# Binding an acidic site on a type VI secretion protein

How do you hold on to a surface where acidic side chains lie right beside nonpolar ones? Carboxylates want water or a polar partner, while valine and proline favor cover. That is the problem posed by the loops and strands of this site on a type VI secretion protein from Paraburkholderia sp.

The target sequence: MAAVCLAGLGGCSMLFPSGDKVKWDELTLAASDEANNDSPVAVDVVFVTDKTLLARVAELPASKWFAVRGDLAATFPDSIRYQSWELVPGQRLVVPGEKLRGPRVAGVFVFADYSGPGANRVRVERFNGRLVVQLGDNAFSVSSVK

Our starting design, a 69-residue helical minibinder: YEEFYREYREFLAKVKSEEAKRLFRRLFEAFMENLERKKSRISDEEAKELFDRNFRRFIEVVEEFERQQ

In silico complex, binder last:
Amino acid sequence: MAAVCLAGLGGCSMLFPSGDKVKWDELTLAASDEANNDSPVAVDVVFVTDKTLLARVAELPASKWFAVRGDLAATFPDSIRYQSWELVPGQRLVVPGEKLRGPRVAGVFVFADYSGPGANRVRVERFNGRLVVQLGDNAFSVSSVK
Amino acid sequence: YEEFYREYREFLAKVKSEEAKRLFRRLFEAFMENLERKKSRISDEEAKELFDRNFRRFIEVVEEFERQQ
């Protein structure tokens, strides 16, 4: 018993992986009938696995994120990934949680590409339950329902 | 309304992949459902403006989707 445990200690740093597992059962995206001045809105869920990059993403308003997302993902392919959906006013989409799985994250953000003012960015604090993105007329909210 | 469906069919015919066709169809159908809910409250001119704005974006989204395949 003890000898086998000692042989395994070479990988002890792997016993405390950084970050959180994303375990949502599903993601619901729902847009109000007048969302974004009656225009489609892009929604990105951004998974950041590197804690040092977390502050950089946290500083970006959505307008900047959407402008640079391709470059950021190409520059930091192991640290930043995102999934994107386009919603029409009045539309509802349900995404199975299994499509959202991936490496442990240092943080998760939701950006919505509203044409109006505001950062249009929310940091997600809970990684289980049913994630809901409600796109209102000029702003959105993110919640998790058990 | 006939004009909107004509433009829809014309672009759909240019879409190459079945996945992209399904995406475009879904976006257009959602738009037309929302427009139908609004039709008694907006003029024909307003409906045309909404169509032009949304349809332009649908084309962009579908073209980007096909570039990524």

Every structure and every shift in binding here comes from computation, with nothing measured.

The binder presents its second and third helices to the site. These face the target's acidic Asp33, Asp38 and Glu86, along with its nonpolar Pro40, Val88 and Pro89. We compare each mutant with the baseline, meaning the best design so far.

## The amino terminus and the acidic loop

We begin with tryptophan in place of the binder's Tyr1, which is predicted to boost binding. Neither ring keeps steady contact with the target, so the interface offers no explanation. Trp1 joins the baseline.

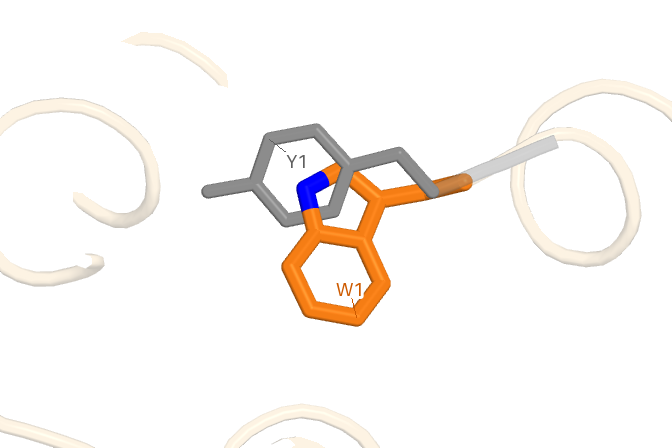
Tryptophan in place of Tyr1, with the old side chain gray and the new one orange; target residues, blue in these close-ups, are too distant to appear here. In every panel, a dashed line is a polar contact in that particular model; the description keeps to bonds found in a majority of the models.

Leucine in place of the binder's Arg37 is predicted to diminish binding sharply. Arginine reaches from the second helix to form a salt bridge with the target's Asp33. Leucine, shorter and uncharged, finds no lasting partner, which suggests that the charge pair matters. Arg37 stays.

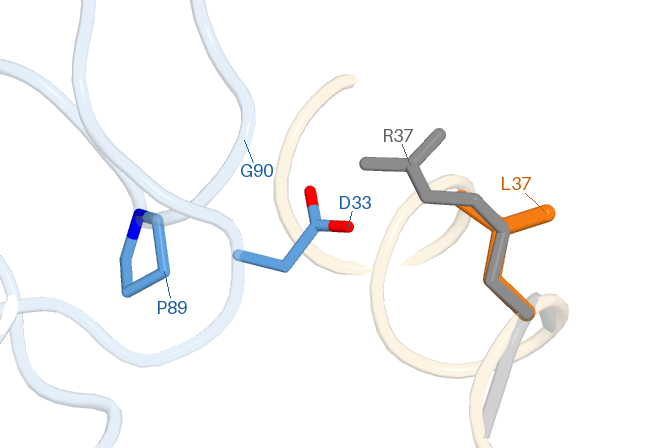
Leucine in place of Arg37, with target Asp33, Pro89 and Gly90.

One turn back, we put serine in place of the binder's Asn34, and predicted binding falls steeply. Asparagine rests against the target's Pro89, whereas the serine mutant cannot be placed reliably on the target. Serine may be too short to fill that space. We keep asparagine.

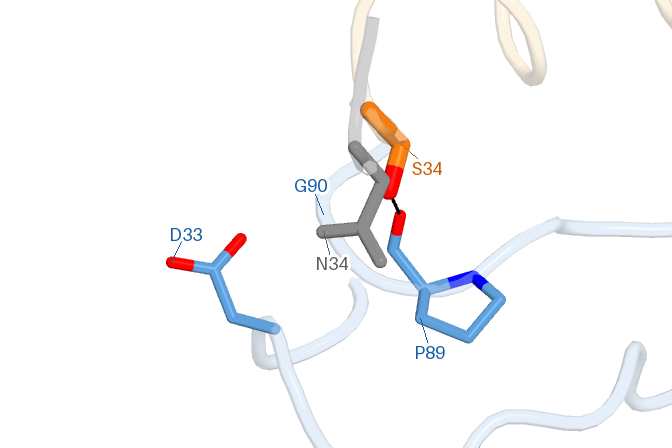
Serine in place of Asn34, with target Asp33, Pro89 and Gly90.

On the third helix, serine in place of Arg53 is predicted to diminish binding. Arginine donates a hydrogen bond to the backbone of the target's Asn37, and serine makes no steady contact. The long side chain probably supplies the necessary reach, and we retain it.

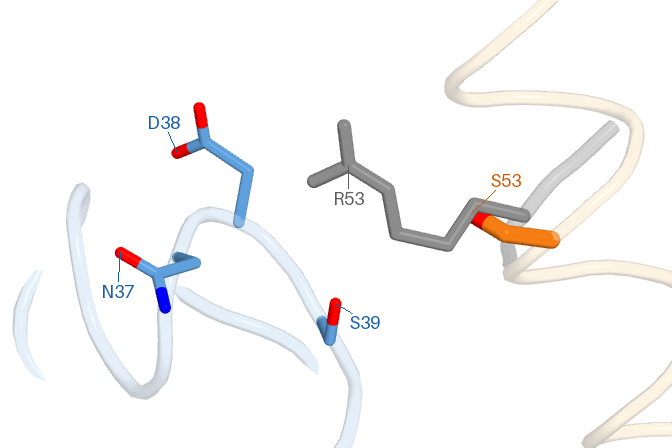
Serine in place of Arg53, with target Asn37, Asp38 and Ser39.

## Around the strands and their neighboring prolines

At the binder's carboxyl terminus, phenylalanine in place of Gln69 lowers predicted binding. Neither residue engages the target consistently, so the contacts leave this loss unexplained. The baseline stands.

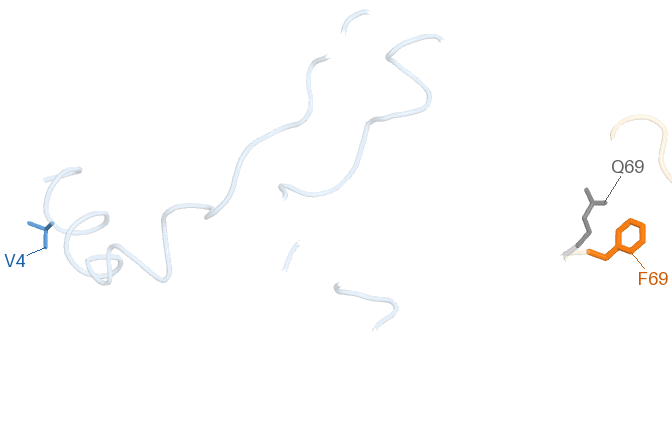
Phenylalanine in place of Gln69, with target Val4.

Now consider lysine in place of Arg57, on the third helix. It is predicted to diminish binding greatly. Arginine lies against the target's Pro40 and Glu86 and forms a salt bridge with that glutamate; with lysine, the arrangement of the complex becomes uncertain. Both are positive, so the difference plausibly lies in arginine's reach and its flat guanidinium group, which can pack and donate hydrogen bonds at once. Arginine remains.

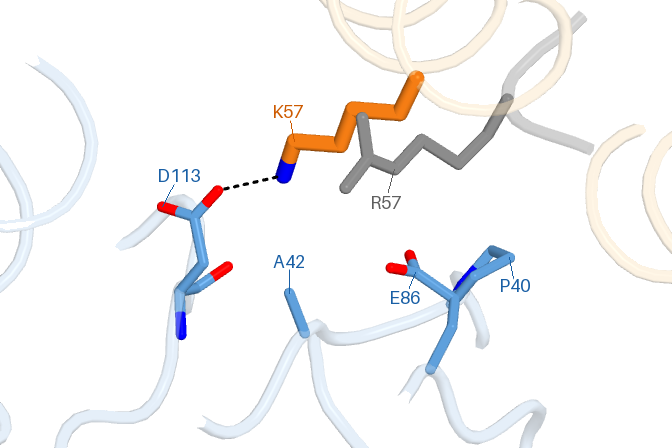
Lysine in place of Arg57, with target Pro40, Ala42, Glu86 and Asp113.

Valine in place of the binder's Leu23 is also predicted to diminish binding, though less severely. This second-helix position has no persistent target contact with either residue. Valine suits helices less well than leucine, so an indirect effect is conceivable. We keep leucine.

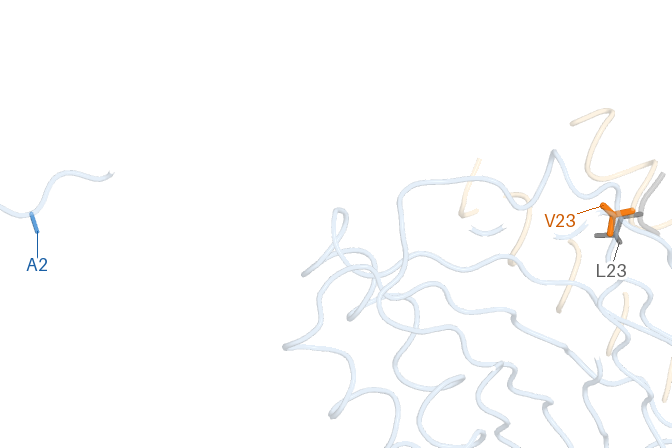
Valine in place of Leu23, with target Ala2.

With tyrosine in place of Phe31, on the same helix, the predicted loss is large. Phenylalanine only grazes the target's Val88, and tyrosine settles against it more fully. Elsewhere, however, the binder's Ala30 loses Val88, and its Lys38 loses a salt bridge to the target's Glu34. The added hydroxyl may shift how the helix sits, improving one contact at the expense of others. Phe31 stays.

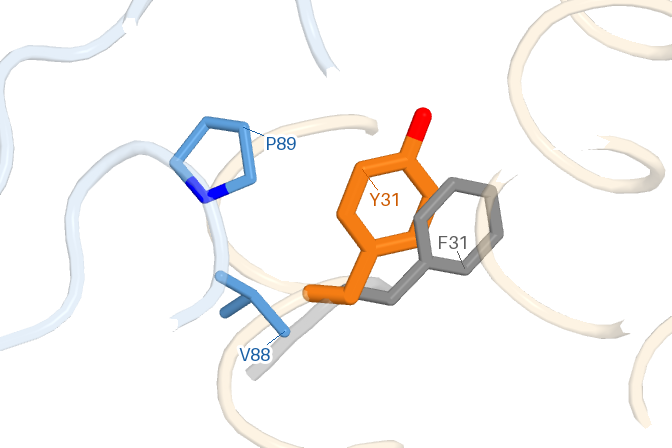
Tyrosine in place of Phe31, with target Val88 and Pro89.

Valine in place of the binder's Leu27 is predicted to diminish binding substantially. Leucine extends from the second helix onto the target's Glu86 and Val88, while the valine mutant yields no dependable model of the complex. Valine is nonpolar too, but perhaps too short to span that surface. We leave it behind.

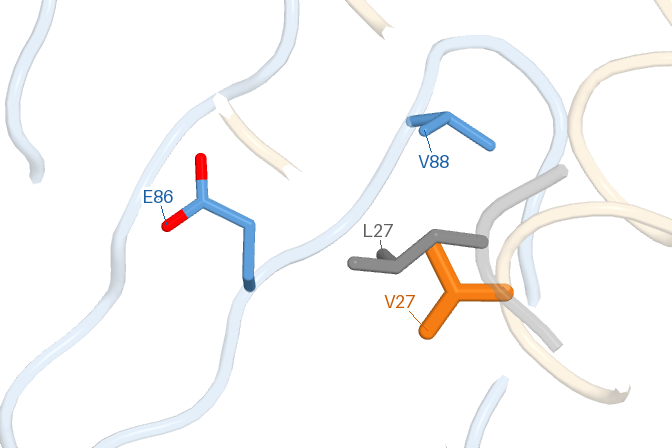
Valine in place of Leu27, with target Glu86 and Val88.

Back on the third helix, glutamine in place of Asn54 brings a steep predicted drop. Asparagine hydrogen-bonds to the backbone of the target's Asp38 while nestling against Pro40. Glutamine offers the same amide, yet the binder's position becomes unclear. An extra methylene may push the amide beyond its partner. Asn54 is retained.

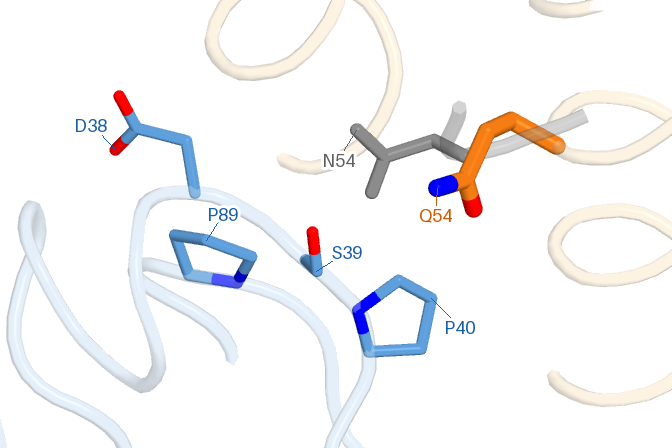
Glutamine in place of Asn54, with target Asp38, Ser39, Pro40 and Pro89.

Alanine in place of the binder's Leu27 is predicted to diminish binding heavily. Again, no trustworthy complex emerges. Alanine favors helices, so the likelier problem is that a methyl group cannot cover the target's Glu86 and Val88 as leucine does. The baseline is unchanged.

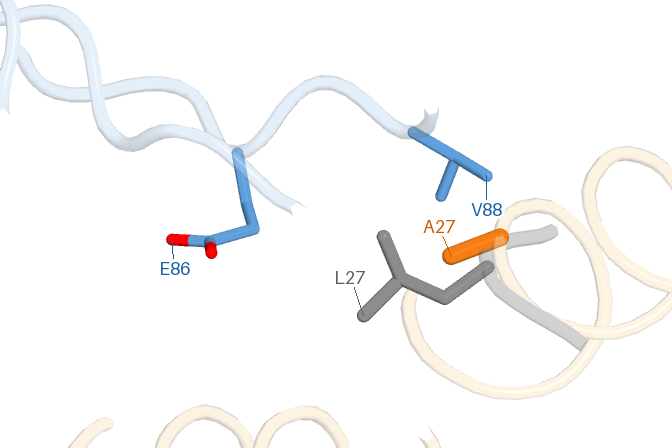
Alanine in place of Leu27, with the mutant overlaid on the earlier design's pose beside target Glu86 and Val88.

What about lysine in place of Leu27? Predicted binding again falls sharply, and the binder's placement is unresolved. Lysine has length and could in principle pair with the target's Glu86, but it brings a charge toward Val88 and lacks leucine's branching. Together, these mutants suggest a need for both nonpolar character and the right shape. Leucine stays.

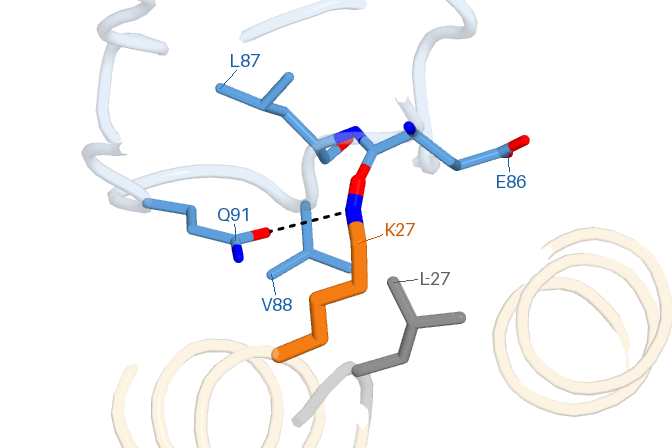
Lysine in place of Leu27, with target Glu86, Leu87, Val88 and Gln91.

## The rim near Gln91 and the third helix

Leucine in place of the binder's Arg26 leaves predicted binding essentially unchanged. From the second helix, arginine just brushes the target's Gln91, and leucine brushes both Gln91 and Leu93. Such glancing contacts seem to count for little, and the mutation is not carried forward.

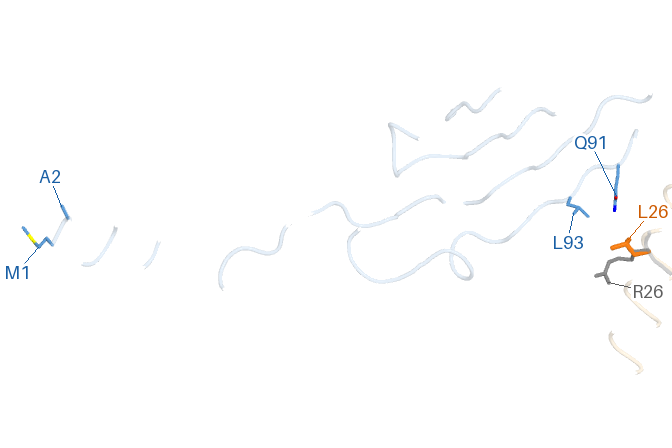
Leucine in place of Arg26, with target Met1, Ala2, Gln91 and Leu93.

Glutamine in place of Arg26 is predicted to boost binding. Like arginine, it only skims the target's Gln91, so the contacts do not account for the gain. Removing the charge seems insufficient, since leucine does that too; a neutral, polar group may suit this rim. Gln26 joins Trp1 in the baseline.

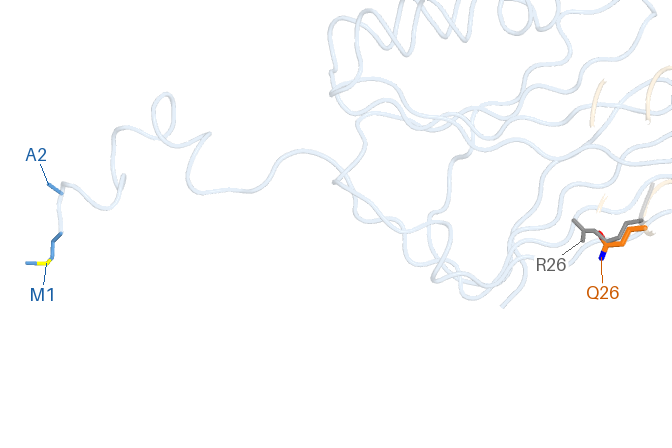
Glutamine in place of Arg26, with target Met1 and Ala2.

Phenylalanine in place of the binder's Asn54 is predicted to diminish binding drastically. Asparagine's fit against the target's Asp38 backbone and Pro40 gives way to an uncertain complex. The ring is bulky and cannot supply that hydrogen bond. Since glutamine also fares poorly, this spot appears to favor a compact polar side chain, and asparagine remains.

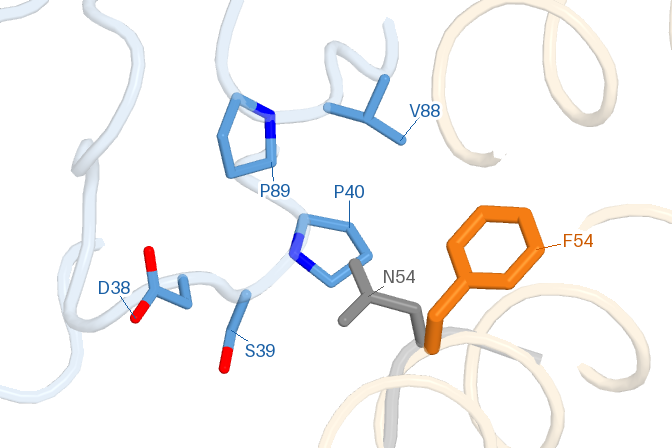
Phenylalanine in place of Asn54, with target Asp38, Ser39, Pro40, Val88 and Pro89.

Arginine in place of Glu63, on the third helix, makes no appreciable difference to predicted binding. Neither side chain holds a target contact, which may be why the charge reversal passes unnoticed. We keep glutamate.

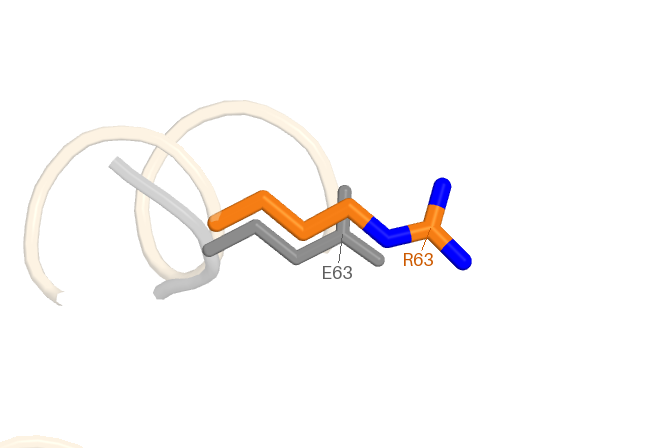
Arginine in place of Glu63, with no target residue near enough to show.

## The whole interface

The best design carries Trp1 and Gln26. It is predicted to bind far better than the starting design, and its interface is modelled with confidence.

Its sequence: WEEFYREYREFLAKVKSEEAKRLFRQLFEAFMENLERKKSRISDEEAKELFDRNFRRFIEVVEEFERQQ

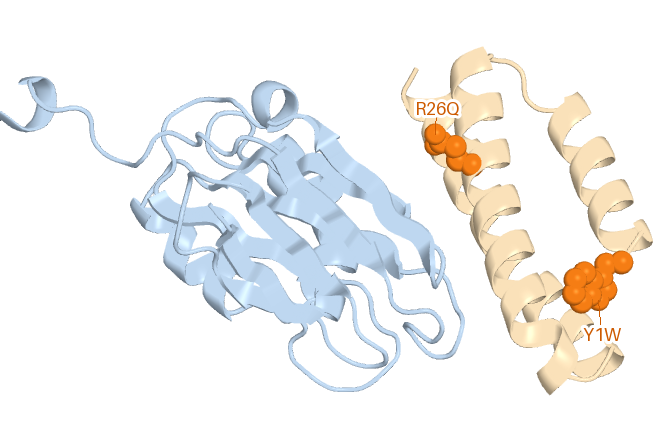
The final complex, with the target pale blue, the binder pale orange and the mutated side chains, Trp1 and Gln26, as orange spheres.

So what does this target want? The predictions favor a nonpolar patch over its Val88, formed by the binder's Leu27, Ala30 and Phe58, with Val61 alongside against the target's Glu86. They favor compact amides near the prolines: the binder's Asn34 meets Pro89 and Asp33, and its Asn54 meets Pro40 and the Asp38 backbone.

They also favor long, basic side chains facing the acidic surface. The binder's Arg37 pairs with Asp33, Arg57 with Glu86, and Arg53 with the Asn37 backbone. Its Lys38 and Arg41, though untested by mutation, form modelled salt bridges, Lys38 to the target's Glu34 and Asp38, and Arg41 to Glu34.

On the binder's periphery, the predictions prefer Trp1, Leu23, Gln26 and Gln69, for reasons the contacts do not reveal. They argue against shrinking or charging Leu27, shortening Asn34, enlarging Asn54, adding a hydroxyl to Phe31, or replacing the arginines at 37, 53 and 57. At this site, even a conservative swap can carry a large predicted cost.